# Reading a Nanobody Interface, One Replacement at a Time

The target is a nuclear transport factor 2 family protein from Hyphomicrobiales; the sequence shown may be one domain of it. The binder is a nanobody, a single antibody domain that meets its target mainly through three loops, CDR1, CDR2 and CDR3.

Target sequence: MLTRVFPFLDPGMITHEFSERLNSLARDCALLEHDLSFVESRLWTAPTLDLYVPLLTPLGLHLVGQVTHHPLLGSRKIVTSQLWWADPEGRWARTLSRFYLLGRPADPDGREHITSTSLFTYDDRDLDGWPGDYD

Starting binder sequence: EVQLVESGGGLVQTGGSLRLSCTASGSFRFNFGVGWYRQVPGTQYELVAGILLGTITKYEDSVKGRFTISRDNAKNTLYLQMNSLKPEDTGMYYCAGKDRSGSEWSWGQGTQVTVSS

The two are predicted to dock like this:
């Protein structure tokens, strides 16, 4: 019944890559439980997300925005995997896949917002993917 | 439009020193993230030194103790002091930065550092 309404609950949808993301998240959870200072080491390898807005799906909360993986290689539009944790001061977020630095949010009225429909149509990789992206 | 302009590169002998400068134009401020990147042609860019969120510094392992990143907010300028230079430090050095009010990272044209034996 549940998997008919929410197909993503089917264990048949589990991939090795998804399993690795869960393992990484669990390791970071254990570190966060003790000491937030380790986040600084993660932030140096974290991509930056700009012009972001929330998107709610059956999987949870996501961010839609412009990602920059390396300052010298430009940016692209993305929908993140589901958010798990966020900085109370708004400087970073941890999705299922990785930490993101949070830069400039979209304007409150959404004029700078890249529409979620446009991003889904434009990006045919997984929700939190960049070619060659890992961790 | 933001411009980052690097200067201070040049030719120096092994064991020498250089000071790179990066001056930001207009309303840009070094208040979110800033870093010095280097590239040997045909290779990936690597972070040499950076300041993130105004307080978090990082150095590549090979430059720790030899290079120092710093800011002068009054001059809107970022510095990289490079001491005890080695031939493997040769490369094109880029300043890259983002302020909190912008939506993209900016980077400069680069300045060449060449360390001769």
């Amino acid at each position: 019944m549940l998997t008919r309404v929410f197909p993503f609950l089917d264990p048949g949808m589990i991939t090795h890559e998804f399993s690795e993301r869960l393992n990484s998240l669990a390791r970071d959870c254990a570190l966060l439980e003790h000491d937030l200072s380790f986040v600084e080491s993660r932030l140096w390898t974290a991509p930056t997300l700009d012009l972001y807005v929330p998107l709610l799906t059956p999987l949870g909360l996501h961010l839609v925005g412009q990602v920059t993986h390396h300052p010298l290689l430009g940016s692209r539009k993305i929908v993140t995997s589901q958010l798990w944790w966020a900085d109370p001061e708004g400087r970073w977020a941890r999705t299922l896949s990785r930490f993101y630095l949070l830069g400039r949010p979209a304007d409150p009225d959404g004029r700078e917002h890249i529409t979620s429909t446009s991003l889904f149509t434009y990006d045919d990789r997984d929700l939190d993917g960049w070619p060659g992206d890992y961790d | 439009e933001v411009q980052l302009v690097e200067s201070g590169g040049g030719l120096v002998q092994t064991g020498g020193s250089l000071r790179l400068s990066c001056t930001a134009s207009g309303s840009f401020r070094f208040n979110f993230g800033v870093g010095w990147y280097r590239q040997v042609p045909g290779t990936q860019y690597e972070l040499v030194a950076g300041i993130l969120l105004g307080t978090i510094t990082k150095y590549e392992d090979s430059v720790k103790g030899r290079f120092t990143i710093s800011r002068d907010n009054a001059k809107n300028t970022l510095y990289l002091q490079m001491n005890s230079l080695k031939p493997e430090d040769t490369g094109m050095y880029y300043c890259a930065g983002k302020d909190r009010s912008g939506s993209e990272w900016s980077w400069g044209q680069g300045t060449q550092v060449t360390v001769s034996s």

Residues are numbered sequentially along each chain as shown, not by an antibody scheme. Structures and outcomes alike are computed, not measured: every effect reported here rests on how a structure prediction model rates the interface.

The modelled site on the target combines a helix carrying Glu40, Leu43 and Trp44, strand residues Asp50, Leu51 and Leu101, and loops that include Thr48, Thr68, Arg91 and Arg104. It is largely greasy, with charges around it. In the starting binder, Phe32 of CDR1 lies against Thr48 and Leu101 to Gly103. Leu52 and Ile56 of CDR2 meet the helix, while Lys98 of CDR3 forms a salt bridge with Asp50. Trp105, also in CDR3, rests on Thr68 and Pro71.

Each variant below is compared with the parent sequence, meaning the best design so far. At first, that is the starting binder.

## 1. L52Y/G102P

Is this binder improved by L52Y/G102P, one replacement in CDR2 and one in CDR3?

Prediction: It appears not; binding worsens by a large margin, and the parent sequence stays. In the parent, the binder's Leu52 packs against the target's Leu43, Trp44 and Leu101, while Gly102 only grazes Asp50 and Arg104. The variant has no dependable modelled pose, so its new contacts can't be read. Tyrosine's extra bulk and proline's rigidity are both possible causes, and the pair doesn't separate them.

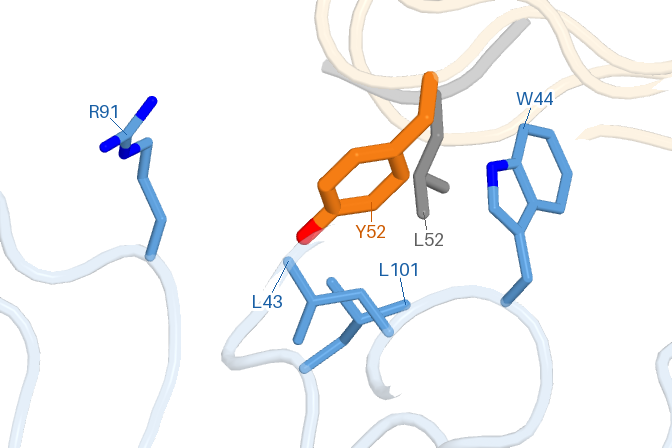
Close-up of L52Y laid onto the earlier design's pose, with target residues Leu43, Trp44, Arg91 and Leu101; the old side chain is gray, the new one orange and the target blue. Each close-up shows one of several predicted models, with close polar atoms joined by dashes; some don't hold up in repeat predictions, and the text doesn't count them.

## 2. W105K

What's the verdict on W105K, in CDR3?

Prediction: Unfavourable, with much weaker binding; the parent sequence is kept. The binder's Trp105 lies against the target's Thr68 and Pro71. With lysine there, the model finds no placement it can trust. A likely reason is that a flexible, charged chain can't replace a broad aromatic surface beside proline.

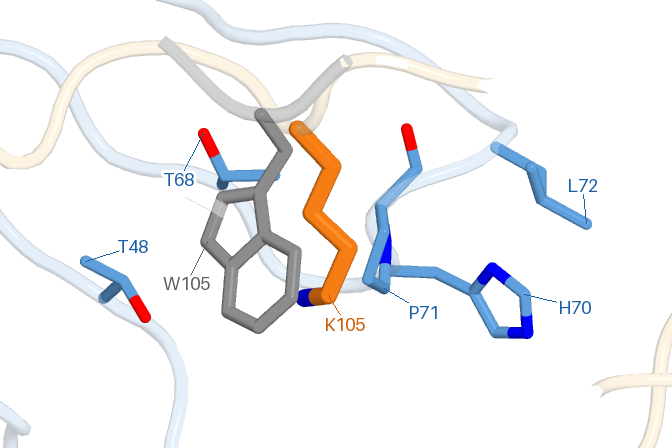
Close-up of W105K laid onto the earlier design's pose, with target residues Thr48, Thr68, His70, Pro71 and Leu72.

## 3. L53N/S103N

Does L53N/S103N, with asparagine entering both CDR2 and CDR3, cost us anything in binding to the target?

Prediction: Yes, a great deal of binding is lost, and neither replacement is carried forward. Beforehand, the binder's Leu53 packs on the target's Arg91, and Ser103 touches Leu51. Afterwards the interface isn't resolved well enough to name contacts. Asparagine is more polar than leucine, which may hurt at position 53, but the two effects can't be told apart.

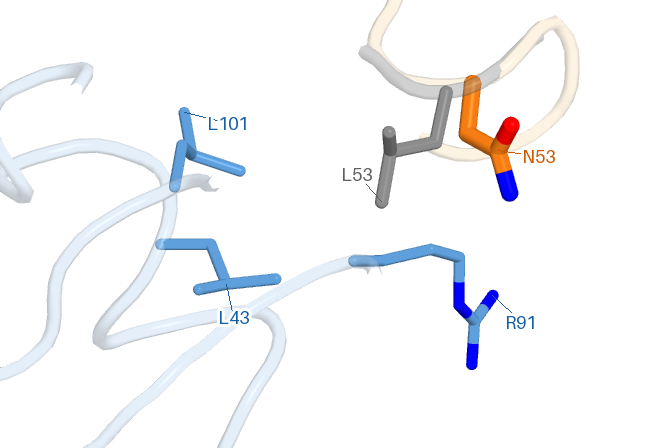
Close-up of L53N laid onto the earlier design's pose, with target residues Leu43, Arg91 and Leu101.

## 4. L52P

Is L52P, a single replacement in CDR2, expected to increase the affinity of the binder for the target?

Prediction: No; a large decrease is expected, so the parent sequence doesn't change. Leu52 again starts out against the target's Leu43, Trp44 and Leu101, and again the variant yields no reliable pose. Proline is greasy too, so polarity is unlikely to be the problem. Its rigid ring may simply not suit this stretch of the loop.

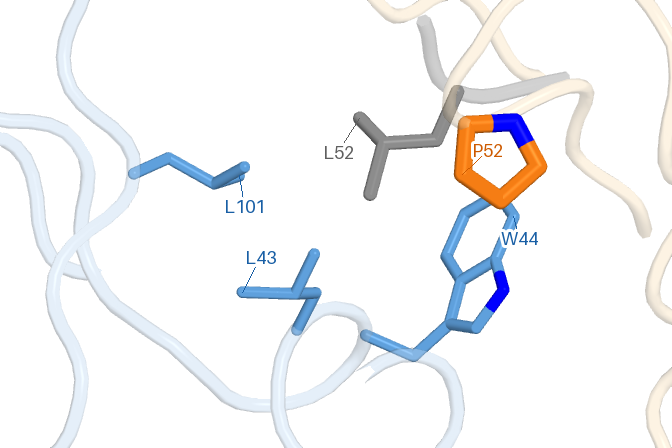
Close-up of L52P laid onto the earlier design's pose, with target residues Leu43, Trp44 and Leu101.

## 5. G33R/S103L

What's the binding outcome of G33R/S103L, which adds a long charged side chain in CDR1 and a greasy one in CDR3?

Prediction: An improvement, and a plain one; both replacements join the parent sequence. Gly33 has no steady contact with the target. Arg33 hydrogen-bonds to the backbone of Leu43, Trp44 and Ala46 and to Thr48, and packs on Leu101. At position 103, serine touches only Leu51, whereas leucine also reaches Asp50 and Arg104. The binder's Arg100 gains contacts with Arg91, Gly103 and Arg104, while Tyr37 and Tyr45 give up some of theirs. Longer side chains plausibly fill space left by small ones, though the credit can't be divided.

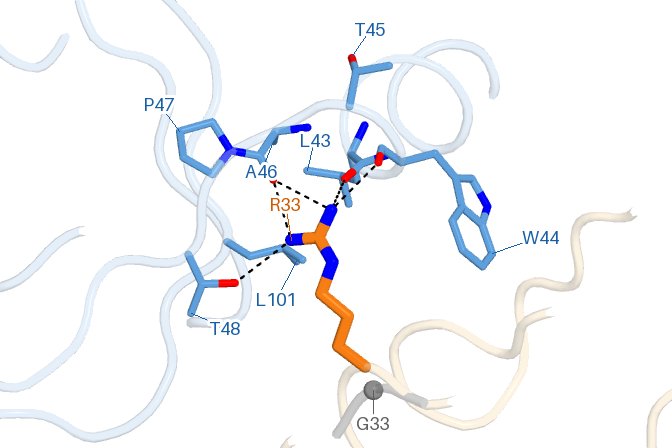
Close-up of G33R, with target residues Leu43, Trp44, Thr45, Ala46, Pro47, Thr48 and Leu101.

## 6. L52F

Is this binder improved by L52F, which puts an aromatic ring in CDR2?

Prediction: It appears not; binding worsens, and leucine stays. The contacts don't explain why: Phe52 packs on the same target residues as Leu52, namely Leu43, Trp44 and Leu101. Perhaps the larger ring fits less comfortably among them, but that is only an inference.

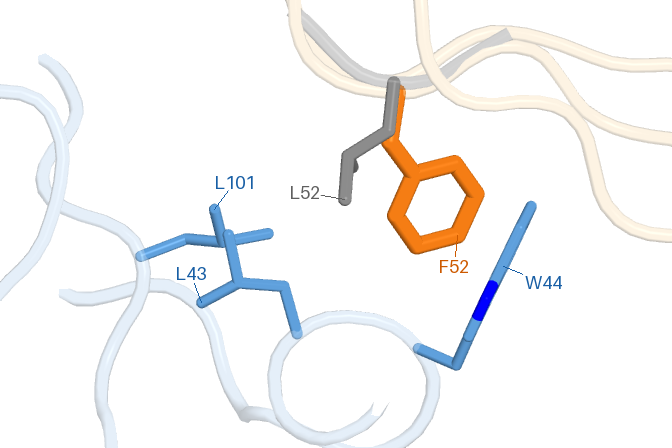
Close-up of L52F, with target residues Leu43, Trp44 and Leu101.

## 7. S101W

What's the verdict on S101W, a small CDR3 residue exchanged for a very large one?

Prediction: Neutral. Binding is about unchanged, and the parent sequence keeps its serine. Ser101 only brushes the target's Arg104, while Trp101 packs on both Arg104 and Pro105. More contact brings no predicted gain here, a reminder that touching more of the target isn't the same as binding it better.

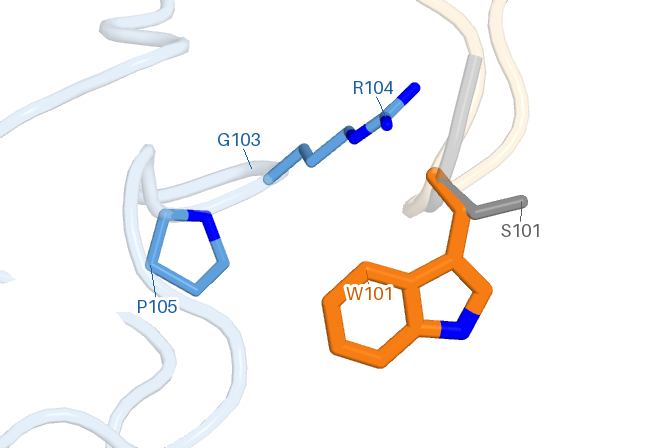
Close-up of S101W, with target residues Gly103, Arg104 and Pro105.

## 8. S101D

Does S101D, a negative charge at the same CDR3 position, cost us anything in binding to the target?

Prediction: No, it gains binding, and Asp101 enters the parent sequence. Its own contact hardly changes: like serine, it only skims the target's Arg104. Elsewhere, the binder's Arg33 moves off Leu101 and onto Gly129 and Trp130, and Tyr37 hydrogen-bonds to the backbone of Pro131. A negative charge near a positive arginine may help, although no salt bridge is modelled.

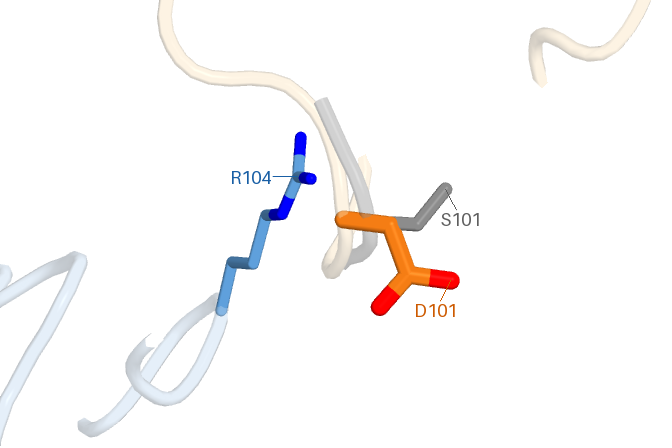
Close-up of S101D, with target residue Arg104.

## 9. F32R/W105F

Is F32R/W105F, which alters an aromatic residue in CDR1 and another in CDR3, expected to increase the affinity of the binder for the target?

Prediction: No; a large decrease is expected, and both replacements are dropped. In the parent, Phe32 packs on the target's Thr48, Leu101, Leu102 and Gly103. Trp105 now hydrogen-bonds to His69 and packs on His69, Trp130 and Pro131. The variant's pose is too uncertain to show what replaces them. Arginine brings charge to a mostly greasy patch, and phenylalanine can't make tryptophan's side-chain hydrogen bond; either could matter.

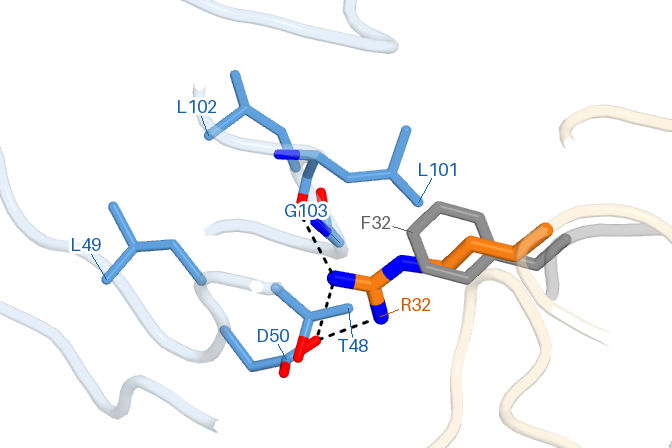
Close-up of F32R laid onto the earlier design's pose, with target residues Thr48, Leu49, Asp50, Leu101, Leu102 and Gly103.

## 10. G50R

What's the binding outcome of G50R, at the CDR2 end nearest the target's Trp44 and Trp130?

Prediction: A reduction, and a large one; glycine remains. Gly50 barely meets those two tryptophans. Arg50 looks busier: it packs on Trp44, hydrogen-bonds to its backbone and forms a salt bridge with Asp133. Yet the whole pose shifts, and the binder's Arg33 leaves Gly129 and Trp130 while Tyr37 loses its bond to Pro131. The likely reason is size, with a long side chain forced in where there was almost none.

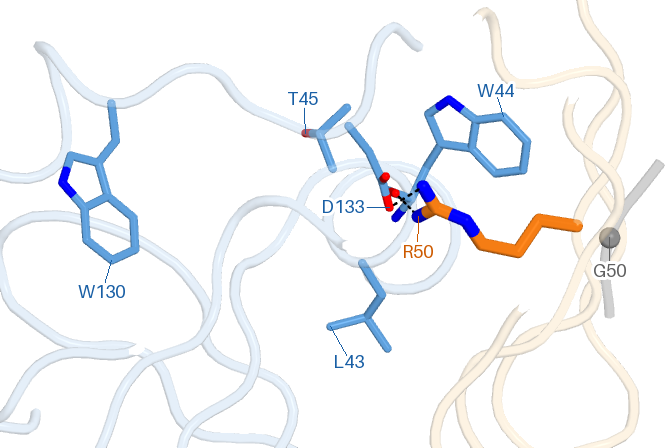
Close-up of G50R, with target residues Leu43, Trp44, Thr45, Trp130 and Asp133.

## 11. G35N/L53I

Is this binder improved by G35N/L53I, in CDR1 and CDR2?

Prediction: It appears not; binding worsens, and the parent sequence holds its place. Gly35 grazes the target's Trp130, and Asn35 merely grazes Trp44 instead. Leu53 packs on Arg91 and Leu101, but Ile53 keeps only Arg91. Leucine's differently shaped side chain may suit Leu101 better, though the added asparagine could equally be to blame.

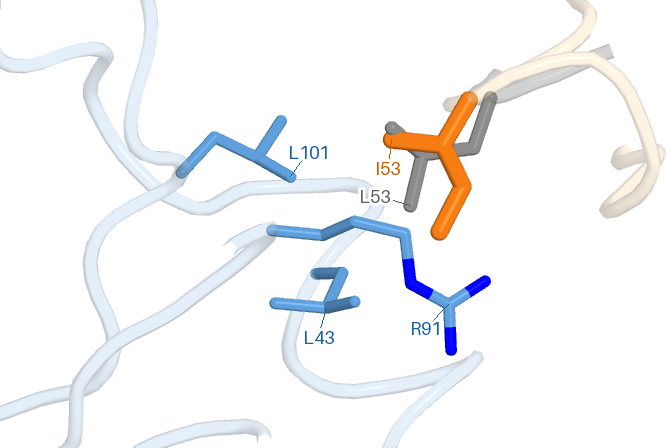
Close-up of L53I, with target residues Leu43, Arg91 and Leu101.

## 12. I56R

What's the verdict on I56R, a greasy CDR2 residue exchanged for a positive one facing the target's Glu40?

Prediction: Unfavourable, with weaker binding; isoleucine is retained. Ile56 packs on Glu40 and Trp44. Arg56 does form a salt bridge with Glu40, but loses Trp44. The inference is that one new charge pair doesn't repay the lost greasy contact.

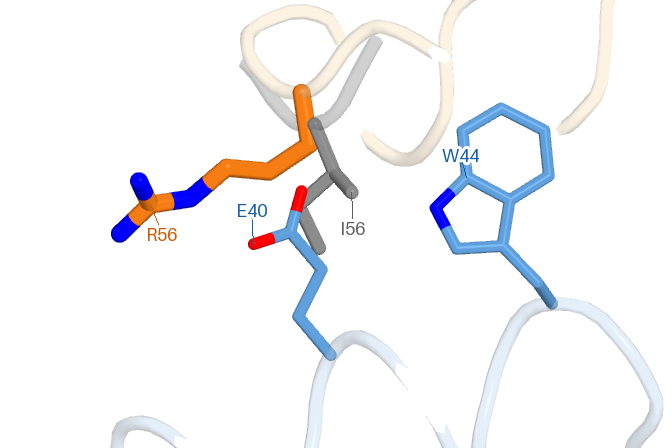
Close-up of I56R, with target residues Glu40 and Trp44.

## 13. K58G/R100K

Does K58G/R100K, which trims CDR2 and swaps one positive residue for another in CDR3, cost us anything in binding to the target?

Prediction: No cost; binding roughly holds, but with no gain the parent sequence stays. Lys58 packs on the target's Trp44, which Gly58 scarcely reaches. Lys100 still hydrogen-bonds to the backbone of Leu102 and Gly103, but gives up Gly90, Arg91 and the backbone pairing with Arg104. Keeping the positive charge at position 100 may soften the change, though two opposing effects could also cancel. Here too, Arg33 leaves Gly129 and Trp130, so that move alone need not mean weaker binding.

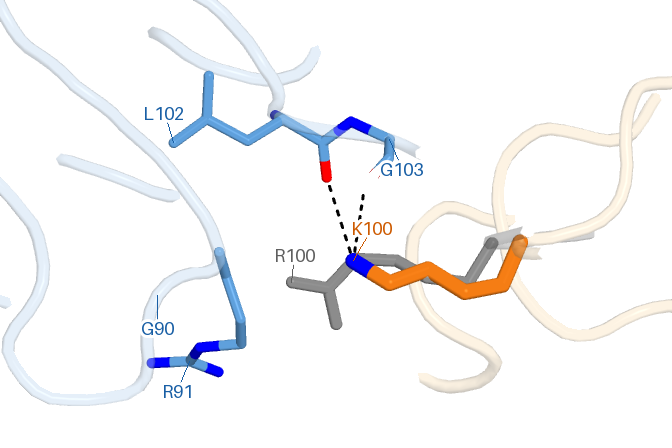
Close-up of R100K, with target residues Gly90, Arg91, Leu102 and Gly103.

## 14. L103S

Is L103S, which restores the original CDR3 serine, expected to increase the affinity of the binder for the target?

Prediction: No; a large decrease is expected, and leucine stays. Leu103 packs on the target's Asp50, Leu51 and Arg104, whereas Ser103 barely meets Asp50. As the only replacement, it shows that leucine matters in this parent. A small, polar side chain probably leaves the greasy contact with Leu51 unfilled.

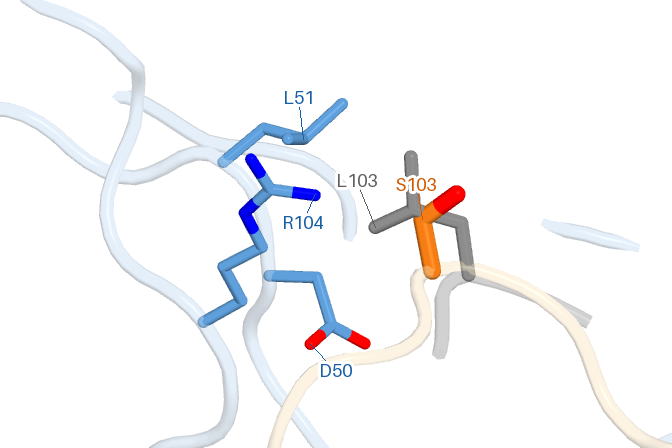
Close-up of L103S, with target residues Asp50, Leu51 and Arg104.

## 15. F32S

What's the binding outcome of F32S, in CDR1?

Prediction: A reduction; phenylalanine is kept. Phe32 covers the target's Thr48, Leu101, Leu102 and Gly103, while Ser32 just touches Leu101. Neighbours suffer as well: the binder's Leu52 loses Leu101, and Arg100 loses Arg91 and the backbone of Leu102. Serine is probably too small and too polar to hold this patch.

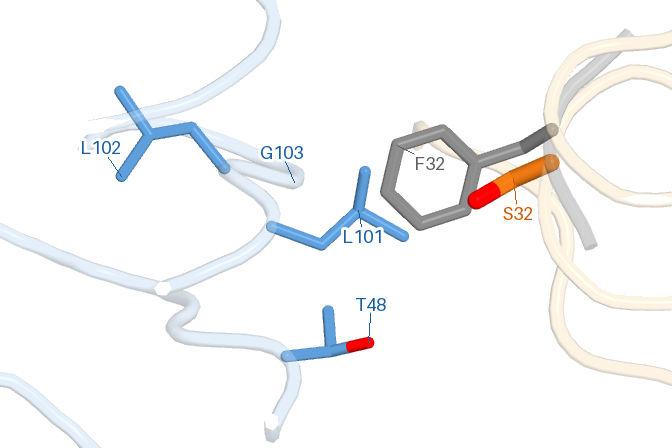
Close-up of F32S, with target residues Thr48, Leu101, Leu102 and Gly103.

## 16. R33H/R100T

Is this binder improved by R33H/R100T, which shortens two arginines, one in CDR1 and one in CDR3?

Prediction: It appears not; binding worsens greatly, and both arginines remain. Arg33 hydrogen-bonds to the backbone of the target's Trp44 and Ala46 and packs on Gly129 and Trp130; His33 packs only on Trp44. Arg100 bonds to the backbone of Gly90 and Leu102, while Thr100 barely skims Gly103 and Arg104. Shorter side chains probably can't reach the same partners, but the two losses aren't separated.

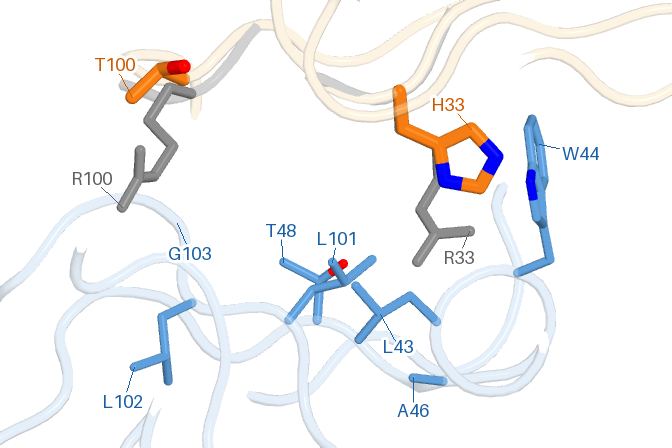
Close-up of R33H and R100T, with target residues Leu43, Trp44, Ala46, Thr48, Leu101, Leu102 and Gly103.

## 17. I56L/L103Y

What's the verdict on I56L/L103Y, in CDR2 and CDR3?

Prediction: Unfavourable, with much weaker binding; the parent sequence is unchanged. Leu56 keeps the target's Glu40 but loses Trp44. Tyr103 keeps Asp50 but loses Leu51 and Arg104. Tyrosine's bulk and polarity may suit the space around Leu51 poorly, though the change at position 56 may contribute.

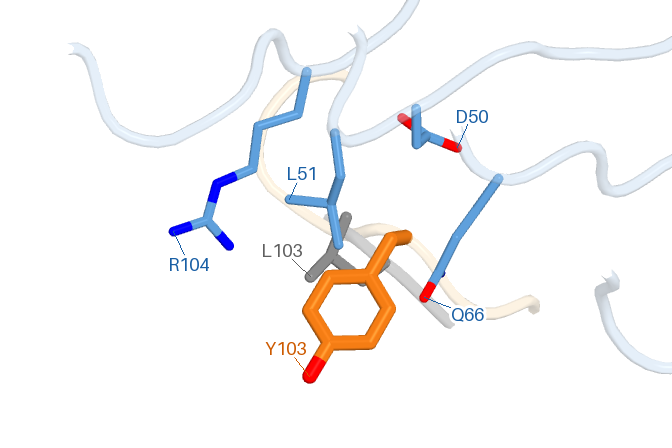
Close-up of L103Y, with target residues Asp50, Leu51, Gln66 and Arg104.

## 18. F32L/R33S

Does F32L/R33S, two neighbouring replacements in CDR1, cost us anything in binding to the target?

Prediction: Yes, much of the binding is lost, and neither replacement is adopted. Leu32 barely touches the target's Thr48, and Ser33 makes no steady contact, so Arg33's bonds to the backbone of Trp44 and Ala46 disappear. The binder's Lys98 also loses its packing on Thr48. Losing both an aromatic ring and a long charged chain plausibly strips this corner, but the shares are unknown.

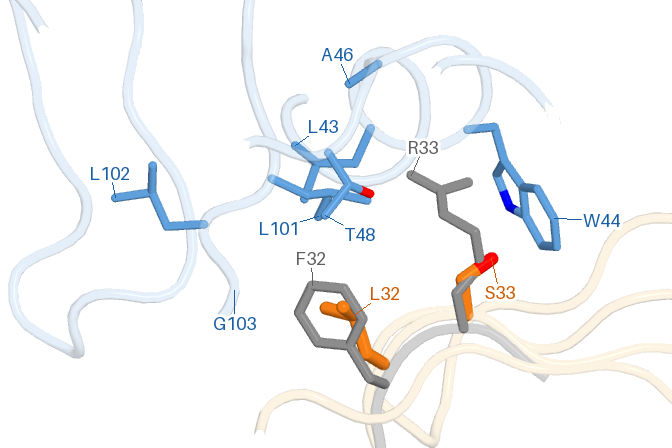
Close-up of R33S and F32L, with target residues Leu43, Trp44, Ala46, Thr48, Leu101, Leu102 and Gly103.

## The best design

The best design overall is the starting binder with G33R, S101D and S103L. Its predicted binding is far better than the start's, and the model is moderately confident in its interface.

Final binder sequence: EVQLVESGGGLVQTGGSLRLSCTASGSFRFNFRVGWYRQVPGTQYELVAGILLGTITKYEDSVKGRFTISRDNAKNTLYLQMNSLKPEDTGMYYCAGKDRDGLEWSWGQGTQVTVSS

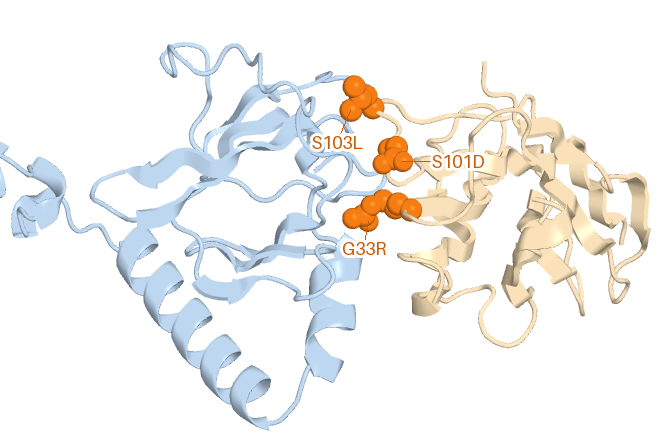
The whole final complex, with the target pale blue, the binder pale orange, and the side chains that differ from the start shown as orange spheres.

## What this target wants from a binder

The predictions favor a greasy core framed by well-placed polar contacts. In CDR1, they favor aromatic Phe32 against Thr48 and Leu101 to Gly103: serine alone weakens it, and arginine and leucine fail in pairs. Beside it, they favor a long arginine at 33 that reaches the backbone near Trp44, though no trial tests that position alone.

In CDR2, leucine at 52 is preferred to phenylalanine or proline, and isoleucine at 56 to arginine. Glycine at 50 should stay small. Leucine at 53 also looks preferable, but its replacements were tried only in pairs.

In CDR3, Leu103 suits the surface around Leu51, and serine is clearly worse in the improved parent. Trp105 is favored over lysine; phenylalanine there is tested only alongside F32R. Asp101 helps near Arg104, while tryptophan adds contact without benefit. A positive residue at 100 seems sensible but isn't proven, and the salt bridge from Lys98 to Asp50 is never tested.

What the predictions advise against is polar or charged residues in the greasy core, proline at 52, and bulk at 50. They also warn against judging a replacement by its new contacts alone: Arg50 and Arg56 both gain salt bridges, and both are predicted to bind less well.